Interviewer: A tryptophan sits on a strand at this site on bacterial ribosomal silencing factor RsfS, the target of a 69-residue minibinder.

The target sequence is: MDSRELALKLARLIEEKKGEELVIIDVRGRASYTDFILICSARSARHVQGLAEFIESEAAREGIHPLSVEGLTQGHWVVMDYEDAVVHIFYEPVRKVYDLEGLWSEAPRLEIEEGKA

The starting binder is: SREEFIRMLKDAIDKLKKVKNDKDAEKLRKFLENILKMAENGDDGLPVGPVKRILNSDDYKELVEKGKQ

Co-folded model of the target and the binder:
């Protein structure tokens, strides 16, 4: 599966489960460890956990599995490493502390509408 | 382990501090410093895999080499 197609598929799952403030960062040519970084917020630790579990369950139906999932127990910051895409799910207040997006401030953002049929 | 991850972060931060007048090195250092604070506070949402890939990347290695010069 194309890395852009993977990123858009994961993004649609985030939206379906009501992930908020979704950002898709295209880091191809800027980072050597992944192609896309997805960042979203959730309203509670339980919502973070629900997002992560939903994404993993739905992606698995298509044979898409993460290399690792970190942070699920607390639900404050979950990292789902899909190799060609990395998903970051933050409990909303935690996201503001780390300014993860600032590391890639000059990288292009991908619009989710591009992947819709 | 968490302790090994903390040592990895501290080592990388120290190396990046040696890089002068480089915005990419500064951004990466600050990012790693924030992750270090989380790791030291006992947080469990640590991006271990992605950080290891960053520290093994050519981009990072080039920054470290700038700091040696």
């Amino acid at each position: 599966m194309d890395s852009r197609e993977l990123a858009l598929k994961l993004a649609r799952l985030i939206e379906e489960k009501k992930g908020e403030e979704l950002v898709i960062i295209d880091v191809r040519g800027r980072a050597s460890y992944t192609d896309f970084i997805l960042i979203c917020s959730a309203r509670s630790a339980r919502h973070v956990q629900g997002l992560a579990e939903f994404i993993e369950s739905e992606a698995a139906r298509e044979g898409i599995h993460p290399l690792s999932v970190e942070g699920l127990t607390q639900g404050h910051w979950v990292v789902m490493d899909y190799e060609d895409a990395v998903v970051h799910i933050f409990y909303e207040p935690v996201r503001k502390v780390y300014d993860l997006e600032g590391l890639w401030s000059e990288a292009p953002r991908l619009e989710i509408e591009e992947g819709k049929a | 382990s968490r302790e090994e991850f903390i040592r990895m972060l501290k080592d990388a931060i120290d190396k990046l501090k040696k890089v002068k007048n480089d915005k990419d090195a500064e951004k990466l250092r600050k990012f790693l410093e924030n992750i270090l604070k989380m790791a030291e506070n006992g947080d469990d949402g640590l991006p271990v895999g992605p950080v290891k890939r960053i520290l093994n990347s050519d981009d990072y290695k080039e920054l470290v080499e700038k700091g040696k010069q």

How should we read the comparisons?

Designer: Every structure and outcome here is computed rather than measured. Each variant is made from the running best and judged against it.

Interviewer: In the binder's third helix, Arg53 lies against target Tyr33, hydrogen-bonds to its backbone and forms a salt bridge with target Asp81. What does Arg53 to Lys do?

Designer: It brings a predicted gain and becomes the running best. Lysine gives up only the hydrogen bond. Elsewhere, binder Ile35 meets target Trp77, and the backbones of binder Val48 and Gly49 bond to target Glu70. The smaller side chain may let the binder settle more closely.

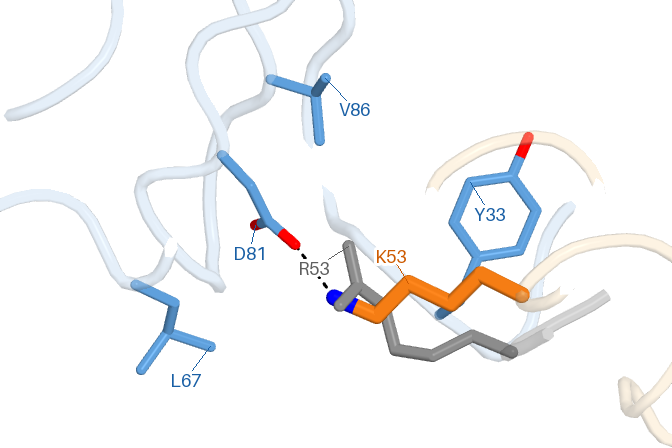
Arg53 to Lys near target Tyr33 and Asp81, with the old side chain gray, the new one orange and target residues blue. Here and below, any dashes link polar atoms that lie close in one sampled model; the text goes by what most predictions agree on, which may be fewer bonds.

Interviewer: What about Gly45 to Thr with Pro47 to Leu? In this binder loop, the glycine grazes target Gly71, Gln74 and Trp77, while the proline rests on Trp77 and Val79.

Designer: That variant is a poorer predicted binder and is dropped. Threonine reaches target His76, leucine lies on target Trp77 and Tyr98, and binder Val48 loses its bond to target Glu70. Removing proline's rigid ring may reshape the loop, though either edit could be responsible.

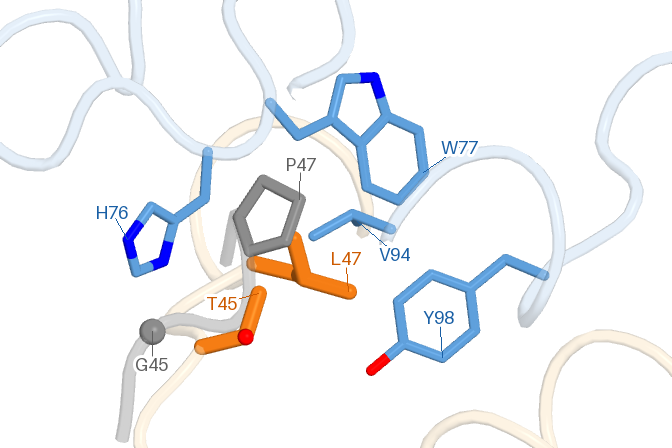
Pro47 to Leu and Gly45 to Thr near target His76, Trp77 and Tyr98, with the old binder laid onto the new pose.

Interviewer: Binder Ile35, in the second helix, touches target Trp77 and Tyr98, and binder Ser57, in a loop, skims target Ser32 and Tyr33. How does Ile35 to Leu with Ser57 to Gln fare?

Designer: The prediction is about level, so neither is kept. Leucine touches the same rings, as suits a conservative swap. Glutamine bonds to the target's Ser32 backbone and leans on Tyr33, without evident benefit.

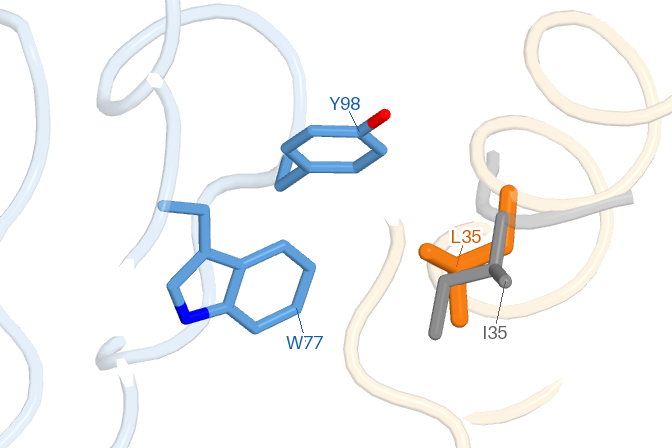
Ile35 to Leu beside target Trp77 and Tyr98.

Interviewer: Take Asp43 to Val with Asp59 to Glu. The binder's loop residue Asp43 brushes target Gln74 and Tyr98. Its Asp59, in the fourth helix, touches target Ala31 and bonds to the Ser32 backbone.

Designer: This is a large predicted gain, and both edits carry forward. Glutamate keeps those contacts and adds a hydrogen bond to the target's Ser32 side chain, while valine only grazes target Tyr98. Longer reach at 59 or removal of charge at 43 might help, but this variant cannot separate them.

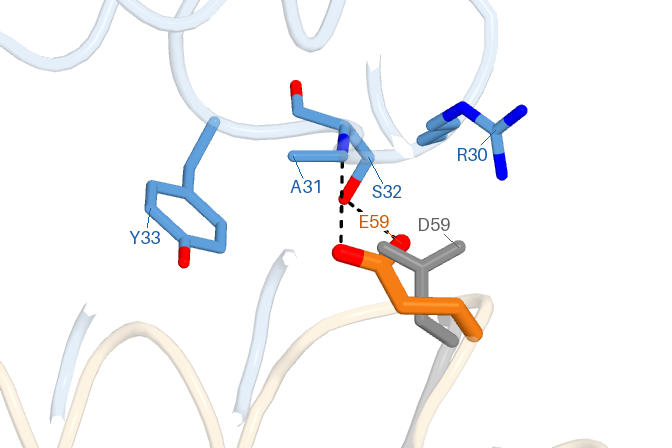
Asp59 to Glu beside target Ala31 and Ser32.

Interviewer: Binder Phe31, in the second helix, sits among target Trp77, Tyr98, Leu100 and Leu103. What follows from Phe31 to Ile?

Designer: The variant is far less likely to bind, by the model, so phenylalanine stays. The binder can no longer be placed reliably. A shorter, branched side chain probably cannot fill this hydrophobic pocket as a flat ring does.

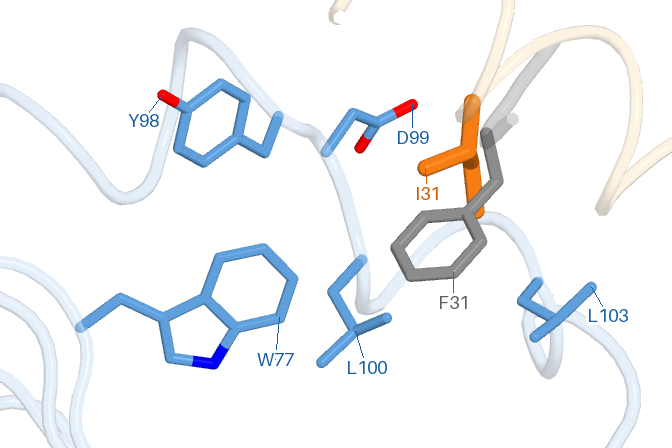
Phe31 to Ile among target Trp77, Tyr98, Leu100 and Leu103.

Interviewer: And Asp44 to Arg with Lys53 to Gly? The loop aspartate lightly touches target Gln74, and the lysine pairs with target Asp81.

Designer: Together they give a large predicted loss and are discarded. No dependable arrangement of the complex emerges. Glycine removes the salt bridge and may loosen the helix, while arginine reverses a charge, and either could matter.

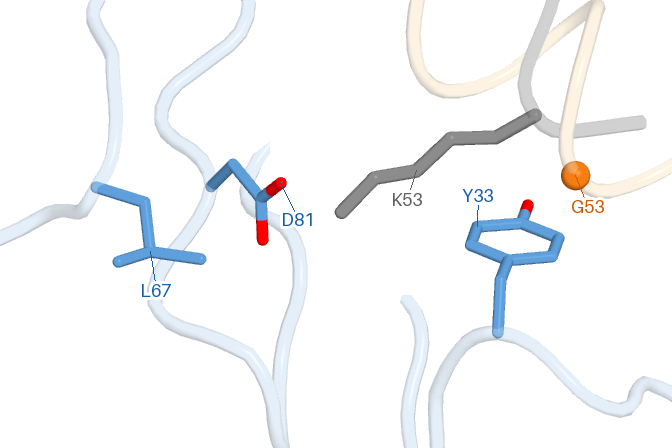
Lys53 to Gly near target Tyr33, Leu67 and Asp81.

Interviewer: Consider Phe31 to Tyr with Ile54 to Leu. The phenylalanine occupies that hydrophobic pocket, and the isoleucine, in the binder's third helix, rests against target Tyr33.

Designer: The result is a far poorer predicted binder, and the running best stands. Its placement is too uncertain to read contacts from. Burying tyrosine's hydroxyl could be costly, but the changed shape at 54 may also contribute.

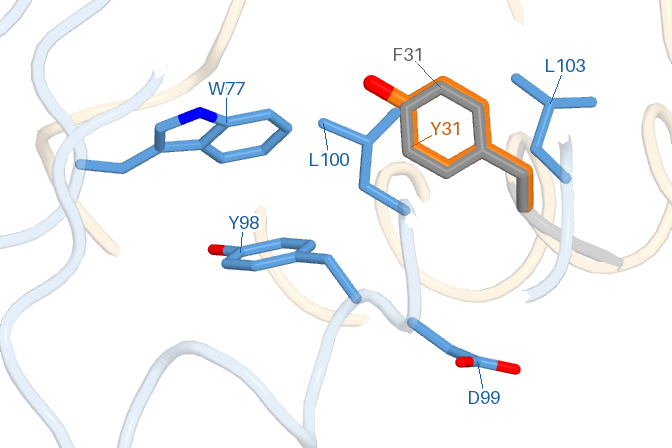
Phe31 to Tyr among target Trp77, Tyr98, Leu100 and Leu103, with the variant laid onto the earlier design's pose.

Interviewer: What if that contact with target Tyr33 is edited alone, by Ile54 to Asn?

Designer: There is a predicted loss, so isoleucine remains. Asparagine hydrogen-bonds to target Tyr33, which apparently does not make up for nonpolar contact with the ring.

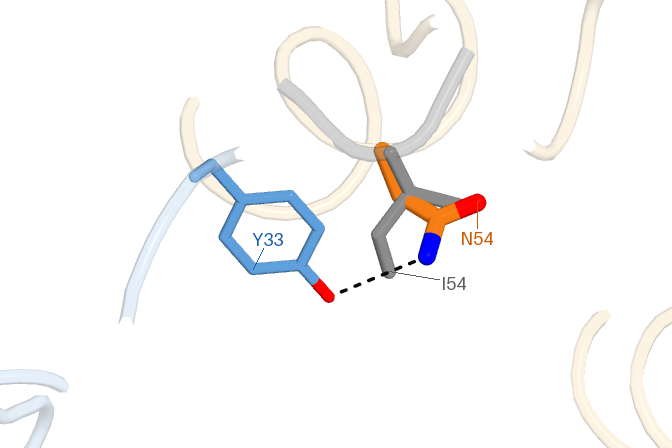
Ile54 to Asn beside target Tyr33.

Interviewer: Binder Pro50, early in the third helix, touches target Val79. How does Pro50 to Leu compare?

Designer: It is a better predicted binder and takes over as the running best. Leucine contacts target Val79 and His88, and its backbone bonds to target Glu70, which binder Pro47 now touches too. Unlike proline, leucine has a backbone NH to donate, so both backbone and side chain plausibly help.

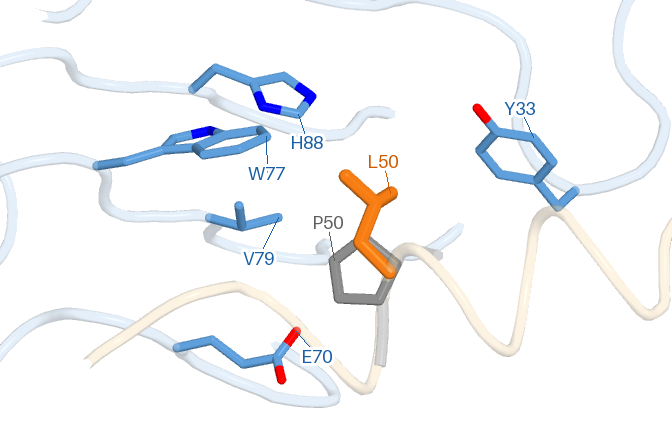
Pro50 to Leu near target Glu70, Val79 and His88.

Interviewer: Binder Lys53 has its salt bridge to target Asp81. What happens with Lys53 to Leu?

Designer: Predicted binding hardly changes, and lysine is retained. The new leucine lies on target Tyr33, binder Leu50 reaches target Trp77, and binder Pro47 leaves target Glu70. Nonpolar contact seems able to stand in for the salt bridge.

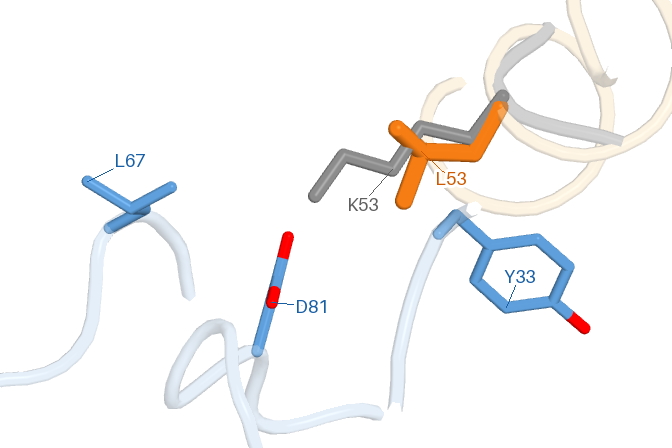
Lys53 to Leu near target Tyr33, Leu67 and Asp81.

Interviewer: In the fourth helix, binder Asp58 rests on target Ser32 and makes a backbone hydrogen bond with it. What of Asp58 to Ser?

Designer: The model finds it about as likely to bind, and it is not adopted. Serine scarcely reaches target Ser32, suggesting that the aspartate's contacts contribute little.

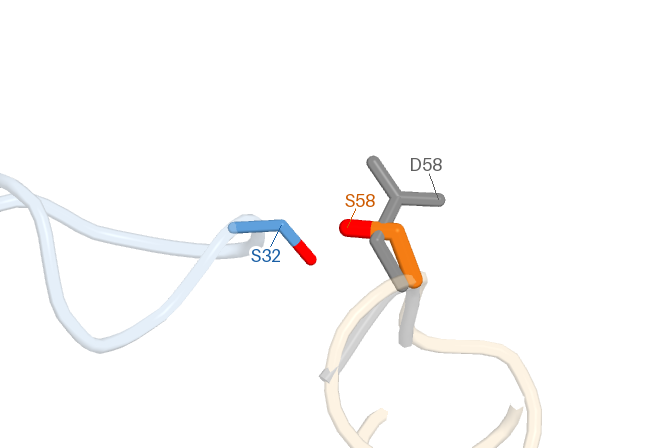
Asp58 to Ser beside target Ser32.

Interviewer: Binder Pro47 now lies against target Glu70, Trp77 and Val79. How does Pro47 to Ile turn out?

Designer: It causes a large predicted loss, so proline stays. Isoleucine has the same partners, and binder Leu50 gains target Trp77, but binder Leu46 loses target Tyr98. Those shifts hardly explain the size of the loss. Proline's restraint on the loop may be what counts.

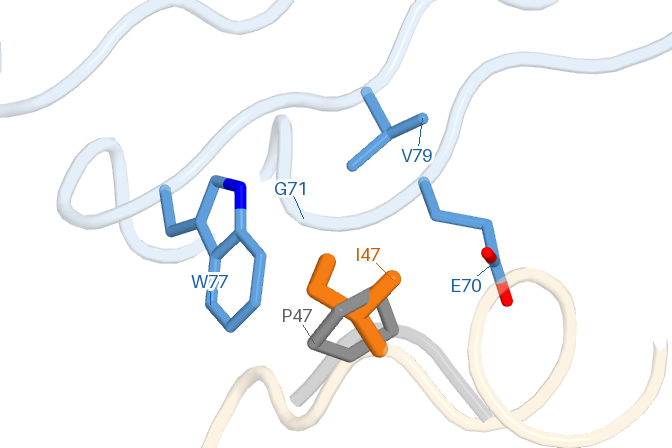
Pro47 to Ile near target Glu70, Trp77 and Val79.

Interviewer: Binder Glu59 touches target Ala31 and bonds to both the backbone and side chain of target Ser32. What does Glu59 to Asp show?

Designer: It is roughly a predicted tie, and glutamate is kept. The bond to the serine side chain goes, as does the packing of binder Pro47, Leu50 and Asp58 against target Glu70, His88 and Ser32, respectively. This hints that binder Val43 matters more in the earlier pair, though its contacts do not explain why.

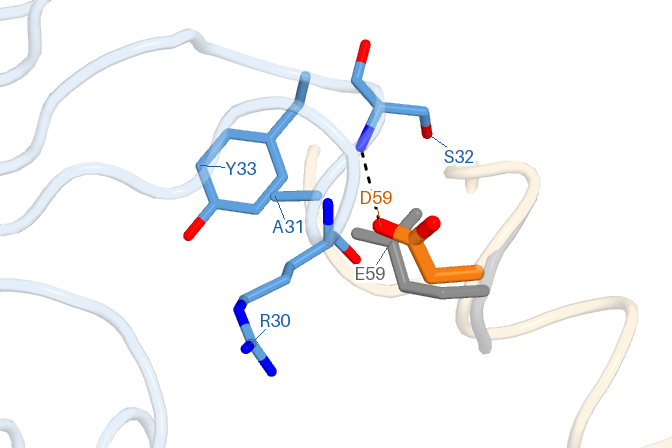
Glu59 to Asp beside target Ala31 and Ser32.

Interviewer: How about Pro47 to Tyr, where the proline meets target Glu70, Trp77 and Val79?

Designer: By the model, that is less likely to bind, and it is set aside. Tyrosine keeps those partners, adds target Gly71 and bonds to the Trp77 backbone. Binder Leu50 and Lys53 also gain contacts. However, binder Lys27 loses its salt bridge to target Glu106, binder Asn34 its bond to target Tyr98, and binder Met38 its contact with target Val97. A reshaped loop may displace the second helix.

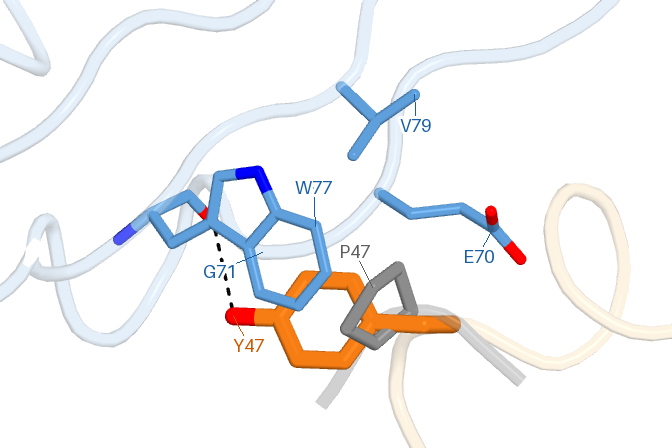
Pro47 to Tyr near target Glu70, Gly71, Trp77 and Val79.

Interviewer: Binder Leu28, in the second helix, touches target Leu103. What comes of Leu28 to Arg?

Designer: The prediction is much the same, leaving leucine in place. Arginine still touches target Leu103, probably through its nonpolar stem, and binder Leu50 picks up target Trp77.

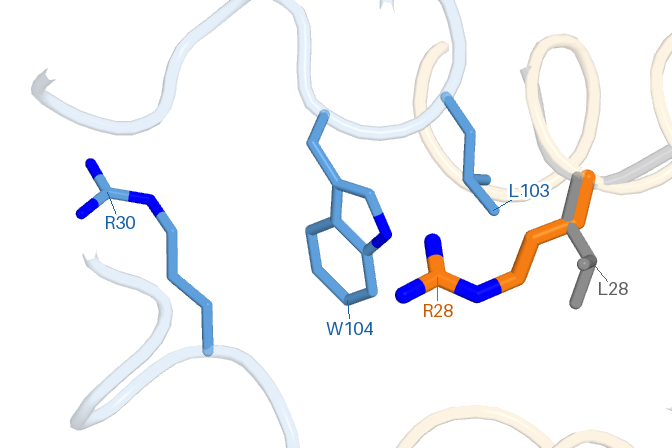
Leu28 to Arg near target Arg30, Leu103 and Trp104.

Interviewer: Suppose Asn34 to Arg accompanies Pro47 to Tyr. The asparagine, in the second helix, lies on target Tyr98 and bonds to its backbone, while the proline meets target Glu70, Trp77 and Val79.

Designer: That makes a far poorer predicted binder, and neither edit is kept. Arginine adds a bond to the target's Val97 backbone, and tyrosine repeats its earlier contacts. Yet binder Lys27, Met38 and Leu46 lose their links to target Glu106, Val97 and Tyr98, respectively. Since tyrosine alone costs less, arginine appears to add to the loss in this setting.

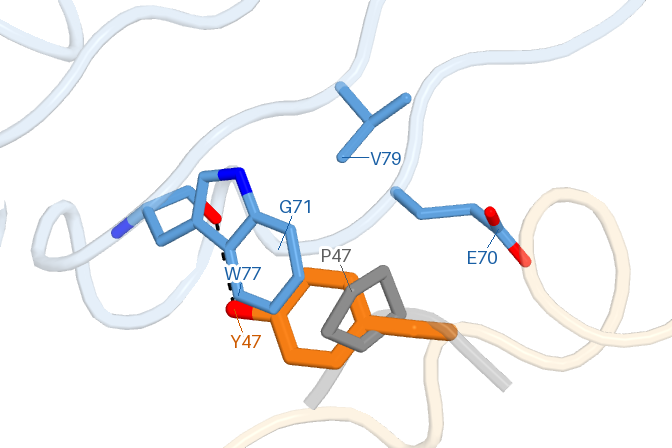
Pro47 to Tyr beside target Glu70, Gly71, Trp77 and Val79.

Interviewer: Which design ranks highest overall?

Designer: The one carrying Asp43 to Val, Pro50 to Leu, Arg53 to Lys and Asp59 to Glu. It is a far better predicted binder than the start, with a confidently modelled interface.

Its sequence is: SREEFIRMLKDAIDKLKKVKNDKDAEKLRKFLENILKMAENGVDGLPVGLVKKILNSDEYKELVEKGKQ

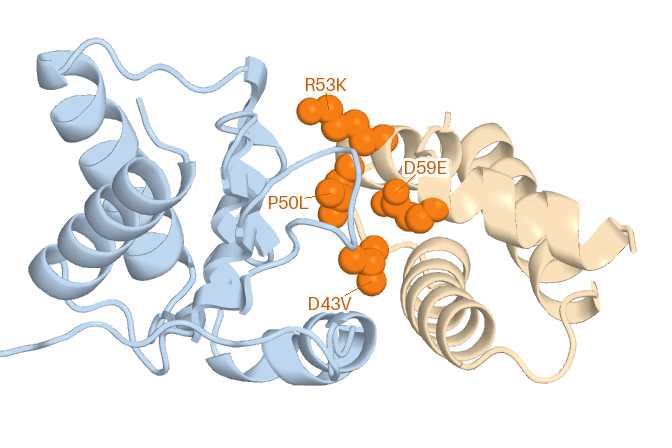
The whole final complex, with the target pale blue, the binder pale orange and side chains that differ from the start as orange spheres.

Interviewer: What does this target want from a binder?

Designer: The predictions favor a hydrophobic face over the target's Trp77, Tyr98, Leu100 and Leu103, with phenylalanine at binder position 31 supported by Ile35 and Met38. They favor proline at binder 47, backbone bonds from 48 through 50 to target Glu70, leucine at 50 against target Val79 and His88, and nonpolar isoleucine at 54 against target Tyr33.

On the binder, valine at 43 is favored alongside either acidic residue at 59. Position 53 accepts lysine or leucine, with lysine preferred to arginine, and 28 and 58 tolerate the swaps tried. The predictions argue against trading the ring at 31 for isoleucine, making 54 polar or replacing Pro47, even when the replacement offers an extra hydrogen bond.